User: The binder covers a mostly helical face of the target, an inovirus Gp2 family protein from Gammaproteobacteria, along with neighboring strands and loops. These are the two chains.

Target sequence: MESKYSLTNEEIDDLVEIASKKYRSPIDRDILNPLLNMVYGTVEQHKRILVIRTDLRFAQSHVPGEPDLPLCFQRDDAQAITRSFESLKSQLRADHNRSRRPGNPTLPSYGWCRERDTSVHPHYHLMLLFNRDIYGYLGNYQELDAANMAIRIQKAWCSAIGLAHEDYATLAEFPPNAVYRFSRFDALDRNPVYWSFLIRLAYLAKTRTKDVHSGYRNFGTSQCPRLGGLAS
Starting binder sequence: RSALRKFLSMIRALLRAPNRSGGFSPFPLSDDDFKSFLKQSGYYNPDNPSGKDAELFNALKSVWNDDDDDDRRR

Backbone model:
């Protein structure tokens, strides 16, 4: 089923052309299309969107050249990304309960990929999409800026990998220009602010440095409830 | 849709920037250098922007200054 927010084939071709040139990599449409479907569902559900771009990394496990000298004991298995989302959701459910807002907690939509360069550990590129009207509720929704959510994201990642947030918070990093704000009308009208976000989203679908050797899935999205009903 | 067409045209122009002299494109530019490039290209005049021109400039700057290079984060 197509949404009125769905890009046309020509628009997807334009996005892929631009992203492949910008990132000097082919764009995998089998990754890009699920990411786009997650976005379409998000703008269908919420009028105003806050996006946070995040990189997640593992700590150095051992002294360089000394495999018998551990620096930390972390949980670096392929399920770390899933545990981080469950920790974040748990924090947001608790925040909802403390706020006493009626109804169900507002949980983010997301997309992720796992990449590996020459380093021992892979890393994750993450996009989190929030209902901007909810995070900012206590009288000014712009007071819940990325810094407050940054702490929640950092705690979620450290909890997921079994490290103390106080010592390892920076393993969840926010790259330059990590925050996007747009409305569903920006998406419907294809406004440049929305397209700047789409170009950034397509980075997650680049094939260069994707972790293809682990035997585990190297991308994922939150469920898109109406655009196919499938976990991708 | 005029703003989208202008945006995409300007992004394509930036991505064609020559690197035959050994440079790589795109590369980080200061705000002033970025404004000068857009002004010289004829696609945008930053000296007298409308509200829509400001939104266009901010979207272009956002794309230009993204830093997702994995090698820089090791």
């Amino acid at each position: 089923m197509e949404s009125k927010y769905s890009l046309t084939n020509e628009e997807i071709d334009d996005l892929v052309e631009i992203a492949s040139k910008k990132y000097r990599s082919p764009i995998d449409r089998d990754i890009l299309n699920p990411l786009l479907n997650m976005v379409y569902g998000t703008v269908e559900q919420h009028k105003r969107i806050l996006v946070i771009r995040t990189d997640l990394r593992f700590a150095q496990s051992h002294v360089p050249g000394e495999p018998d000298l551990p620096l930390c004991f972390q949980r670096d298995d392929a399920q770390a990304i899933t545990r981080s989302f469950e920790s974040l959701k748990s924090q947001l459910r608790a925040d909802h309960n403390r706020s006493r807002r009626p109804g169900n907690p507002t949980l983010p939509s997301y997309g992720w990929c796992r990449e590996r360069d020459t380093s021992v550990h892979p890393h994750y590129h993450l996009m989190l999409l929030f209902n901007r009207d909810i995070y900012g509720y206590l009288g000014n929704y712009q007071e819940l800026d990325a810094a407050n959510m940054a702490i929640r994201i950092q705690k979620a990642w450290c909890s997921a990998i079994g490290l103390a947030h106080e010592d390892y918070a920076t393993l969840a990093e926010f790259p330059p220009n990590a925050v996007y704000r747009f409305s569903r009308f920006d998406a419907l009208d294809r406004n440049p602010v929305y397209w700047s976000f789409l170009i950034r989203l397509a980075y997650l679908a680049k094939t260069r440095t994707k972790d293809v050797h682990s035997g585990y899935r190297n991308f994922g999205t939150s469920q898109c409830p109406r655009l196919g009903g499938l976990a991708s | 849709r005029s703003a989208l067409r202008k945006f995409l045209s300007m992004i394509r122009a930036l991505l064609r920037a020559p690197n035959r002299s050994g440079g790589f494109s795109p590369f980080p530019l200061s705000d002033d250098d970025f404004k000068s490039f857009l002004k010289q290209s004829g696609y945008y005049n930053p000296d007298n922007p409308s509200g829509k021109d400001a939104e266009l400039f901010n979207a272009l700057k956002s794309v230009w200054n993204d830093d997702d290079d994995d090698d820089r984060r090791r």

What does that surface offer, and how does the 74-residue binder meet it?

Expert: It offers a nonpolar patch (Ile18, Pro192, Trp195, Ile199) flanked by charge: acidic Asp14 and Glu17 on one side, basic Lys22, Arg53 and Arg200 on the other. The binder's first helix lays Phe7, Leu8 and Ile11 on the patch, while its Arg12 forms salt bridges with target Asp14 and Glu17. Its third helix brings Ser62 to target Asn177, and the acidic tail that follows faces the basic residues. All of this, including every effect on binding discussed here, is estimated from modeled structures and has not been tested by experiment.

User: Take leucine in place of Ala3, tyrosine in place of Ala17 and glycine in place of Asp67. Ala3 packs on target Pro192, Ala17 has no steady target contact, and Asp67 rests on target Pro176. Is this variant predicted to bind better, worse or the same as the starting sequence?

Expert: Better, by prediction, so it becomes the parent sequence. Leu3 still packs on Pro192, and Tyr17 still touches nothing steadily. Gly67 now forms a backbone-to-backbone hydrogen bond with Pro176, and the binder's Asp66 gains a salt bridge with target Lys22. That added charge pairing may help, though the three substitutions can't be separated.

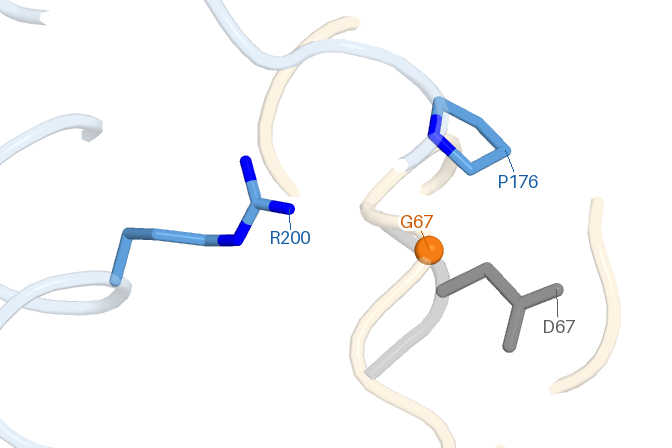
Glycine in place of the binder's Asp67, near target Pro176 and Arg200, with the old side chain gray, the new residue orange and the target blue. Each close-up shows one of several predicted models, with close polar atoms joined by dashes; the text counts only contacts that most of the models share.

User: Next, aspartate in place of Ser25 and proline in place of Asp70. Ser25 only grazes target Lys22. Asp70 has a salt bridge with target Lys206 and hydrogen bonds to Tyr203 and Thr209, but sits near the like charge of Glu115. Do these substitutions compromise predicted recognition of the target?

Expert: No, recognition is predicted to improve, and both substitutions join the parent sequence. Pro70 packs on target Tyr23 and Arg24, while Asp25 makes no steady contact. Asp66 also gains a hydrogen bond to Tyr23. A plausible reason is that nonpolar proline suits the tyrosine ring and no longer brings a negative charge near Glu115.

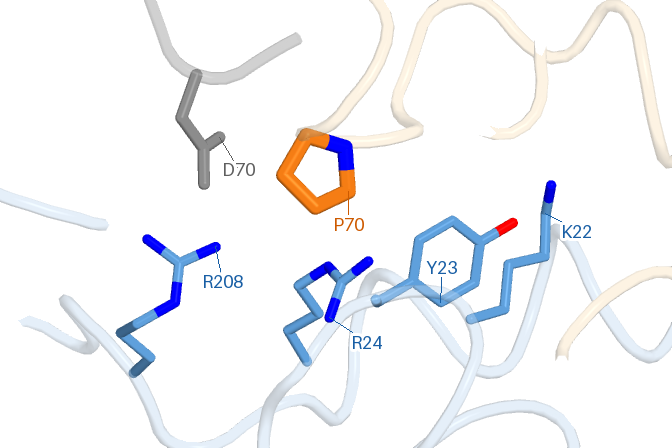
Proline in place of the binder's Asp70, with target Lys22, Tyr23, Arg24 and Arg208.

User: What about histidine in place of Arg12 and leucine in place of Arg72? Arg12 holds salt bridges with target Asp14 and Glu17; Arg72 has no steady target contact. Is the pair expected to be harmful or helpful to the complex?

Expert: Harmful, and by a large margin in the predictions; the parent sequence stays as it was. His12 packs on target Glu17 and Ile18 but makes no salt bridge, and Leu72 touches nothing steadily. Histidine is mostly uncharged at neutral pH, so it probably answers the acidic pair less well than arginine.

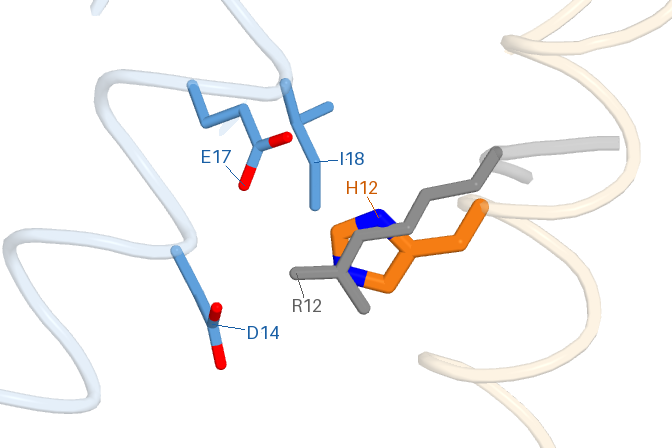
Histidine in place of the binder's Arg12, beside target Asp14, Glu17 and Ile18.

User: Now histidine in place of Phe7, proline in place of Val63 and leucine in place of Asp66. Phe7 packs on target Pro192, Trp195, Ser196 and Ile199. Val63 packs on Lys22 and Ser196, and its backbone hydrogen-bonds to Lys22. Asp66 has salt bridges with Lys22 and Arg200 and a hydrogen bond to Tyr23. Is this variant predicted to be better, worse or the same as the parent sequence?

Expert: Far worse, by prediction, and nothing is carried forward. The model finds no dependable placement for this variant, so its new contacts can't be read. Leucine has no charge to offer Lys22 and Arg200, which may contribute, but the blame can't be divided among the three.

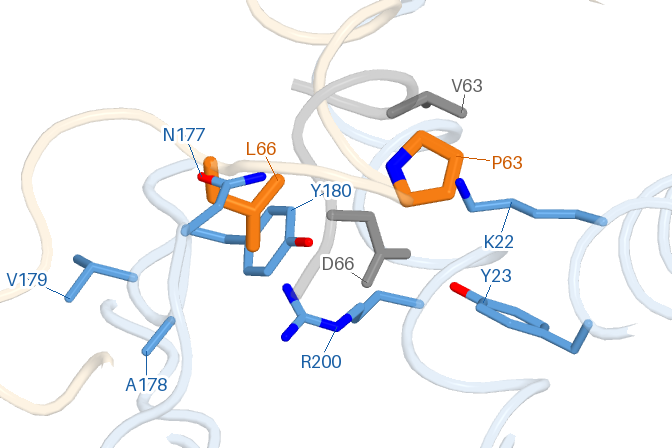
Leucine in place of the binder's Asp66 and proline in place of its Val63, near target Lys22, Tyr23, Asn177, Tyr180 and Arg200.

User: Consider aspartate in place of Phe7, lysine in place of Asp66, and asparagine in place of both Asp68 and Asp71. Phe7 and Asp66 have the contacts just described. Asp68 forms salt bridges with target Arg53 and Arg200 and packs on Tyr203, and Asp71 pairs with Arg24. Is predicted recognition compromised?

Expert: Yes, severely, according to the predictions; the parent sequence is unchanged. Again the modeled placement is too uncertain to yield contacts. Lysine at position 66 would put positive charge where the target is already basic, a likely problem, though it arrives with three other substitutions.

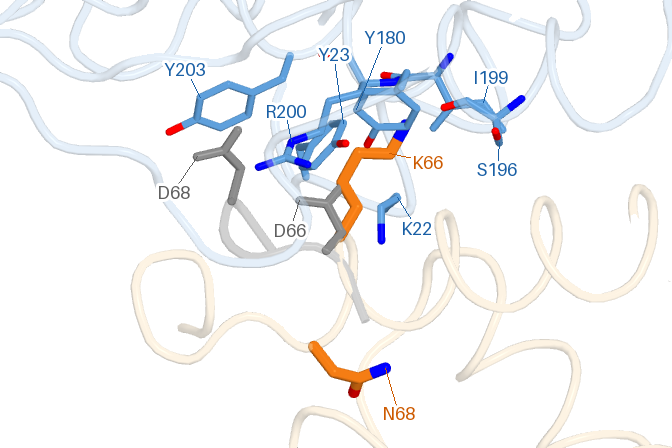
Lysine in place of the binder's Asp66 and asparagine in place of its Asp68, near target Lys22, Tyr23, Arg200 and Tyr203.

User: Try alanine in place of Leu14, lysine in place of Pro46, glutamate in place of Gly51 and glutamate in place of Pro70. Only Pro70 has steady target contacts, with Tyr23 and Arg24. Would this set be harmful or helpful to the modeled complex?

Expert: Harmful, with a large predicted loss, so the parent sequence stands. The binder shifts on the target. Glu70 hydrogen-bonds to Tyr203, and Asp66 loses its hydrogen bond to Tyr23. Giving up proline's nonpolar contact may matter, but the other three positions, silent at the interface, could also contribute.

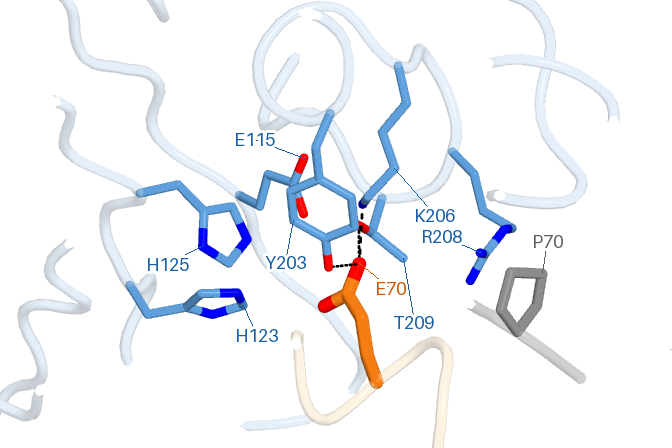
Glutamate in place of the binder's Pro70, with target Glu115, Tyr203, Lys206, Arg208 and Thr209.

User: Next come alanine in place of Leu4, glutamate in place of Asp32, leucine in place of Phe37 and glycine in place of Ala59. Leu4 packs on target Arg190 and Trp195, and Ala59 on Pro192. Asp32 and Phe37 have no steady target contact. Is this variant predicted to be better, worse or the same as the parent sequence?

Expert: Better, by prediction, and all four substitutions are carried forward. Ala4 keeps Arg190 but loses Trp195, Gly59 only skims Pro192 and Ser196, and Phe7 loses Ser196 and Ile199. The binder's Glu55 now packs on Pro192. These contacts don't account for the gain, and no single substitution can claim it.

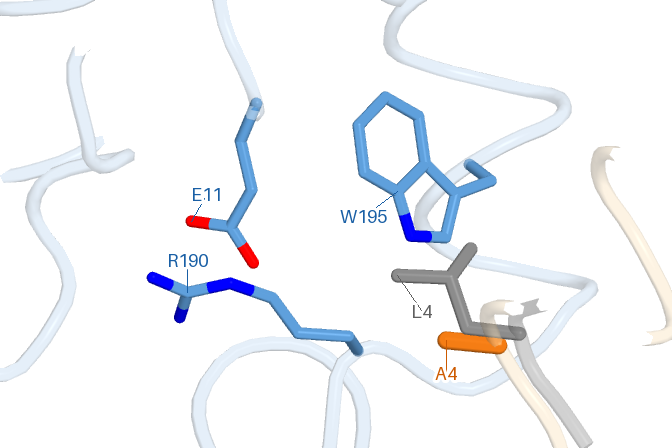
Alanine in place of the binder's Leu4, near target Glu11, Arg190 and Trp195.

User: From that parent, take tyrosine in place of Arg12, tryptophan in place of Phe27, valine in place of Ser62 and glutamine in place of Asp68. Arg12 pairs with target Asp14 and Glu17 and packs on Ile18. Phe27 packs on Pro176, Ser62 hydrogen-bonds to Asn177 through both side chain and backbone, and Asp68 pairs with Arg53 and Arg200. Does this compromise predicted recognition?

Expert: Yes, recognition is predicted to be far poorer, and the parent sequence stays. The binder shifts. Tyr12 hydrogen-bonds to Asp14 and packs on Glu17 and Ile18, Trp27 loses steady contact, Val62 packs on Tyr180 without the Asn177 bonds, and Gln68 just brushes Tyr203. Neutral side chains at 12 and 68 can't replace the salt bridges, a likely part of the loss.

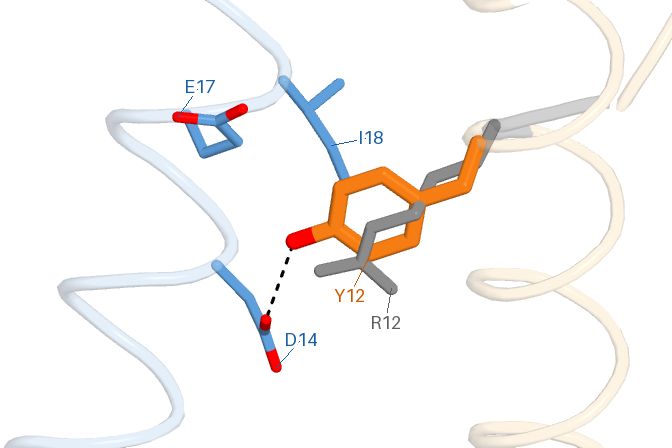
Tyrosine in place of the binder's Arg12, beside target Asp14, Glu17 and Ile18.

User: How about aspartate in place of Arg16 and asparagine in place of Asp69? Arg16 has no steady target contact, while Asp69 packs on target Lys22 and forms a salt bridge with it. Harmful or helpful, by prediction?

Expert: Harmful, so neither is kept. Asn69 hardly meets Lys22, Asp16 finds no steady partner, and Asp66 loses its packing on Lys22 and Tyr23. Asparagine is polar but uncharged, so the lost salt bridge is a reasonable suspect.

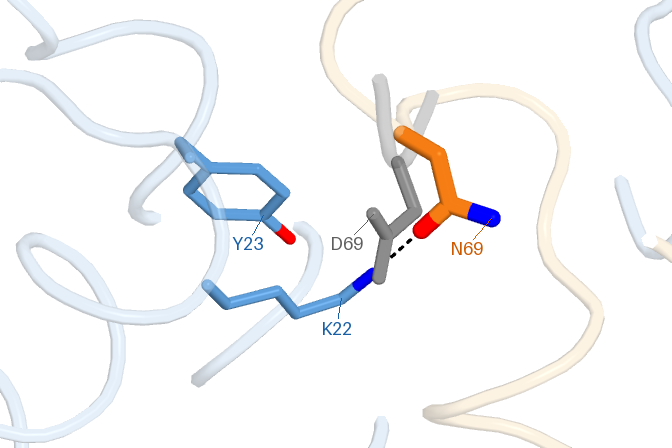
Asparagine in place of the binder's Asp69, near target Lys22 and Tyr23.

User: Keep aspartate in place of Arg16, but now with glutamine in place of Glu55 and alanine in place of Asp71. Glu55 packs on target Pro192, and Asp71 has a salt bridge with Arg24. Is this variant expected to be better, worse or the same as the parent sequence?

Expert: About the same, by prediction, and the parent sequence is retained. Asp16 here pairs with target Lys21, Gln55 still packs on Pro192, and Ala71 scarcely reaches Arg24. The salt bridge gained may offset the one lost.

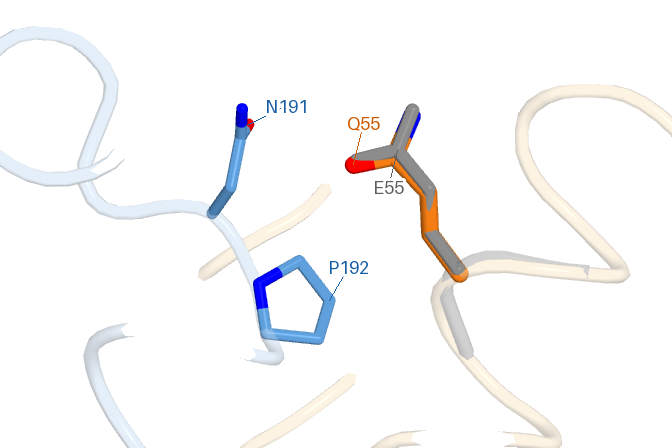
Glutamine in place of the binder's Glu55, near target Asn191 and Pro192.

User: Then isoleucine in place of Leu38 and leucine in place of Ser62. Leu38 has no steady target contact, and Ser62 makes its side-chain and backbone hydrogen bonds to target Asn177. Is predicted recognition compromised?

Expert: Yes, the variant is predicted to be worse and is not adopted. Leu62 keeps the backbone hydrogen bond and packs on Tyr180 and Ser196, but its nonpolar side chain can't hydrogen-bond to Asn177. That may explain the loss, though Ile38, still without target contact, could play a part.

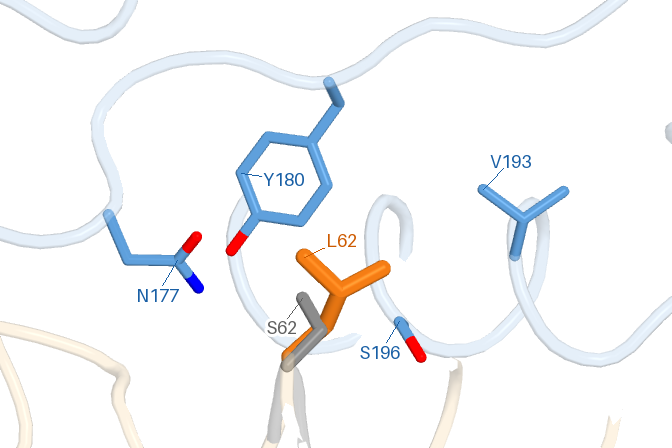
Leucine in place of the binder's Ser62, near target Asn177, Tyr180 and Ser196.

User: Consider valine in place of Leu8, lysine in place of Ile11, isoleucine in place of Arg12 and alanine in place of Asp66. Leu8 packs on target Asp14, Ile18 and Trp195, and Ile11 on Ile18. Arg12 and Asp66 hold the salt bridges already described. Harmful or helpful to the modeled complex?

Expert: Harmful, with a large predicted drop; the parent sequence remains. No dependable placement emerges, so there are no new contacts to interpret. Removing charge at both 12 and 66 probably hurts, but the effects can't be divided.

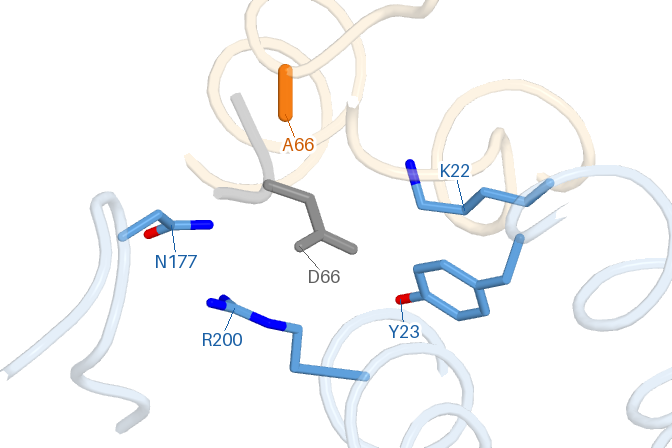
Alanine in place of the binder's Asp66, near target Lys22, Tyr23, Asn177 and Arg200.

User: What of glutamine in place of Leu8 and tyrosine in place of Asp71? Leu8 has the three contacts just listed, and Asp71 pairs with target Arg24. Is this variant predicted to be better, worse or the same as the parent sequence?

Expert: Far worse, by prediction, so neither is kept. Yet Gln8 still packs on Asp14, Ile18 and Trp195, and Tyr71 hydrogen-bonds to Arg24 and packs on it. The contact changes alone don't explain so large a loss; a polar side chain against a partly nonpolar patch is one possible cause.

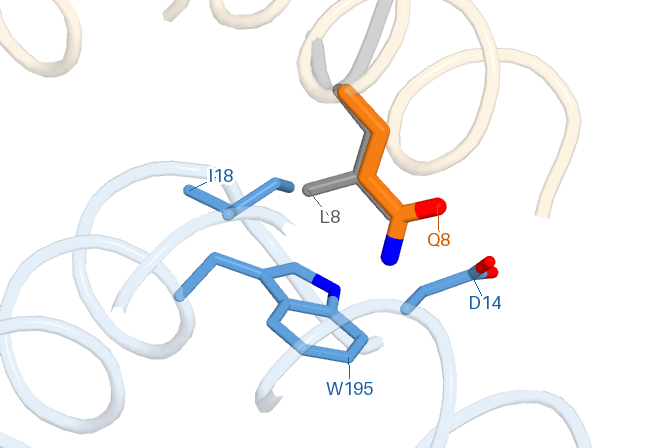
Glutamine in place of the binder's Leu8, beside target Asp14, Ile18 and Trp195.

User: Now aspartate in place of Arg16, glutamate in place of Asn19 and isoleucine in place of Trp64. Arg16 and Trp64 have no steady target contact, and Asn19 merely grazes target Arg24. Do they compromise predicted recognition?

Expert: Yes, heavily, in the predictions, and the parent sequence stays. Asp16 pairs with Lys21, but Glu19 and Ile64 have no steady contact. Phe27 loses Pro176, and Asp66 loses its hydrogen bond to Tyr23. Why these more distant contacts weaken isn't clear from the interface.

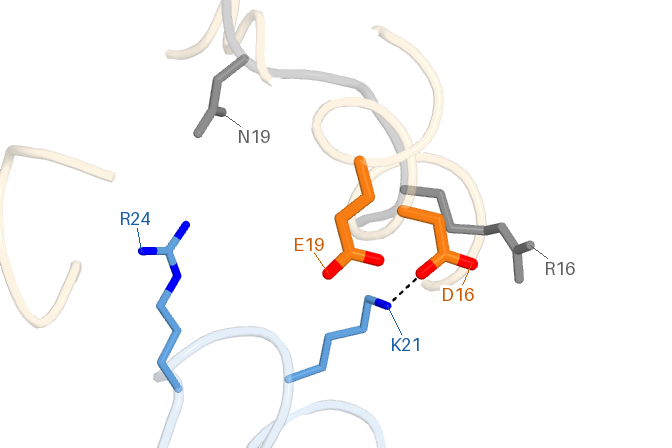
Aspartate in place of the binder's Arg16 and glutamate in place of its Asn19, near target Lys21 and Arg24.

User: Take serine in place of Ala4, glutamine in place of Glu55, glutamate in place of Pro70 and alanine in place of Asp71. Ala4 packs on target Arg190, Glu55 on Pro192, and Pro70 on Tyr23 and Arg24, while Asp71 pairs with Arg24. Is the set predicted to be harmful or helpful?

Expert: Harmful, so the parent sequence is unchanged. Ser4 hydrogen-bonds to Trp195, Gln55 keeps Pro192, Glu70 forms salt bridges with Lys206 and Arg208, and Ala71 barely meets Arg24. Asp66 loses its contacts with Tyr23. The new salt bridges evidently don't compensate in the model, perhaps because proline's nonpolar contact is gone.

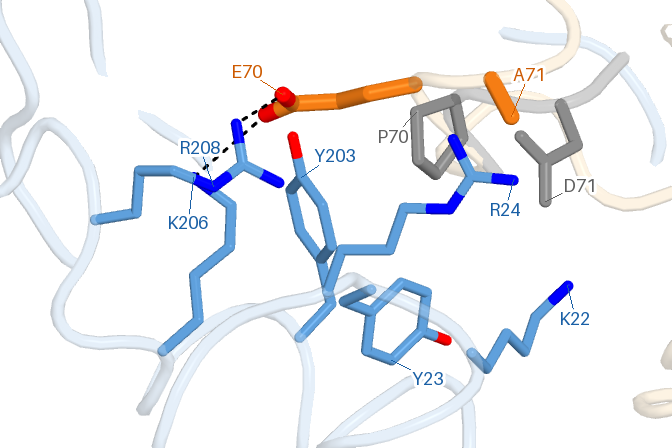
Glutamate in place of the binder's Pro70 and alanine in place of its Asp71, near target Tyr23, Arg24, Tyr203, Lys206 and Arg208.

User: And serine in place of Ala4, arginine in place of Asn58, aspartate in place of Gly67 and aspartate in place of Pro70? Asn58 has no steady target contact, and Gly67 has its backbone-to-backbone hydrogen bond with target Pro176. Ala4 and Pro70 are as before. Better, worse or the same, by prediction?

Expert: Far worse, by prediction, and none is adopted. Ser4 again hydrogen-bonds to Trp195, and Arg58 finds no steady partner. Asp67 packs on Pro176 without the backbone bond. Asp70 regains Lys206, Tyr203 and Thr209, but also the nearby like charge of Glu115, a plausible part of the cost.

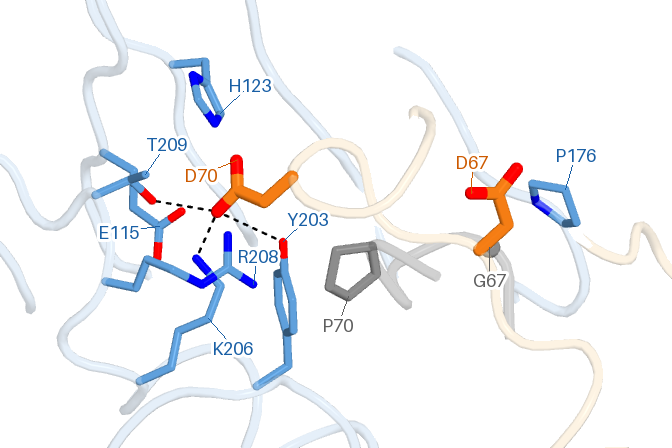
Aspartate in place of the binder's Pro70 and Gly67, near target Glu115, Pro176, Tyr203, Lys206 and Thr209.

User: Which sequence stands as the overall best, and what does this target want from a binder?

Expert: The best is the parent sequence set by the variant with Ala4, Glu32, Leu37 and Gly59, which also carries Leu3, Tyr17, Asp25, Gly67 and Pro70. It is predicted to be far better than the start.

Best binder sequence: RSLARKFLSMIRALLRYPNRSGGFDPFPLSDEDFKSLLKQSGYYNPDNPSGKDAELFNGLKSVWNDGDDPDRRR

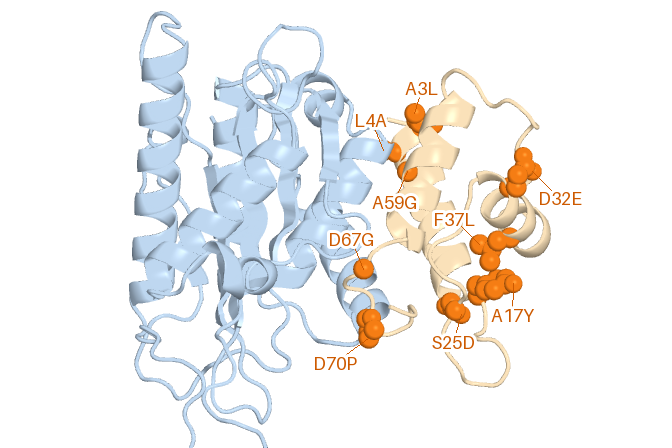
The whole complex, with the target pale blue, the binder pale orange and the side chains that differ from the start shown as orange spheres.

The predictions favor a nonpolar first helix, with Phe7 and Leu8 against target Pro192, Trp195 and Ile18. Position 12 needs a positive charge for Asp14 and Glu17: histidine, tyrosine and isoleucine all appear in far worse variants. Position 66 needs a negative charge for Lys22 and Arg200, since leucine, lysine and alanine fare no better there. Acidic residues at 68 and 69 also look valuable, facing Arg53, Arg200 and Lys22.

At position 62, a small side chain that can hydrogen-bond to Asn177 seems preferable to valine or leucine. At 70, proline against Tyr23 and Arg24 is favored over aspartate or glutamate, even when those form salt bridges. Positions 55 and 71 look more forgiving, as glutamine and alanine there appear together in a roughly neutral variant.

Avoid neutralizing the charged positions, placing positive charge near Lys22 and Arg200, or trading nonpolar contacts for polar ones on the patch. Most substitutions were made in groups, so these are leanings rather than isolated effects, and residues that don't touch the target may matter too.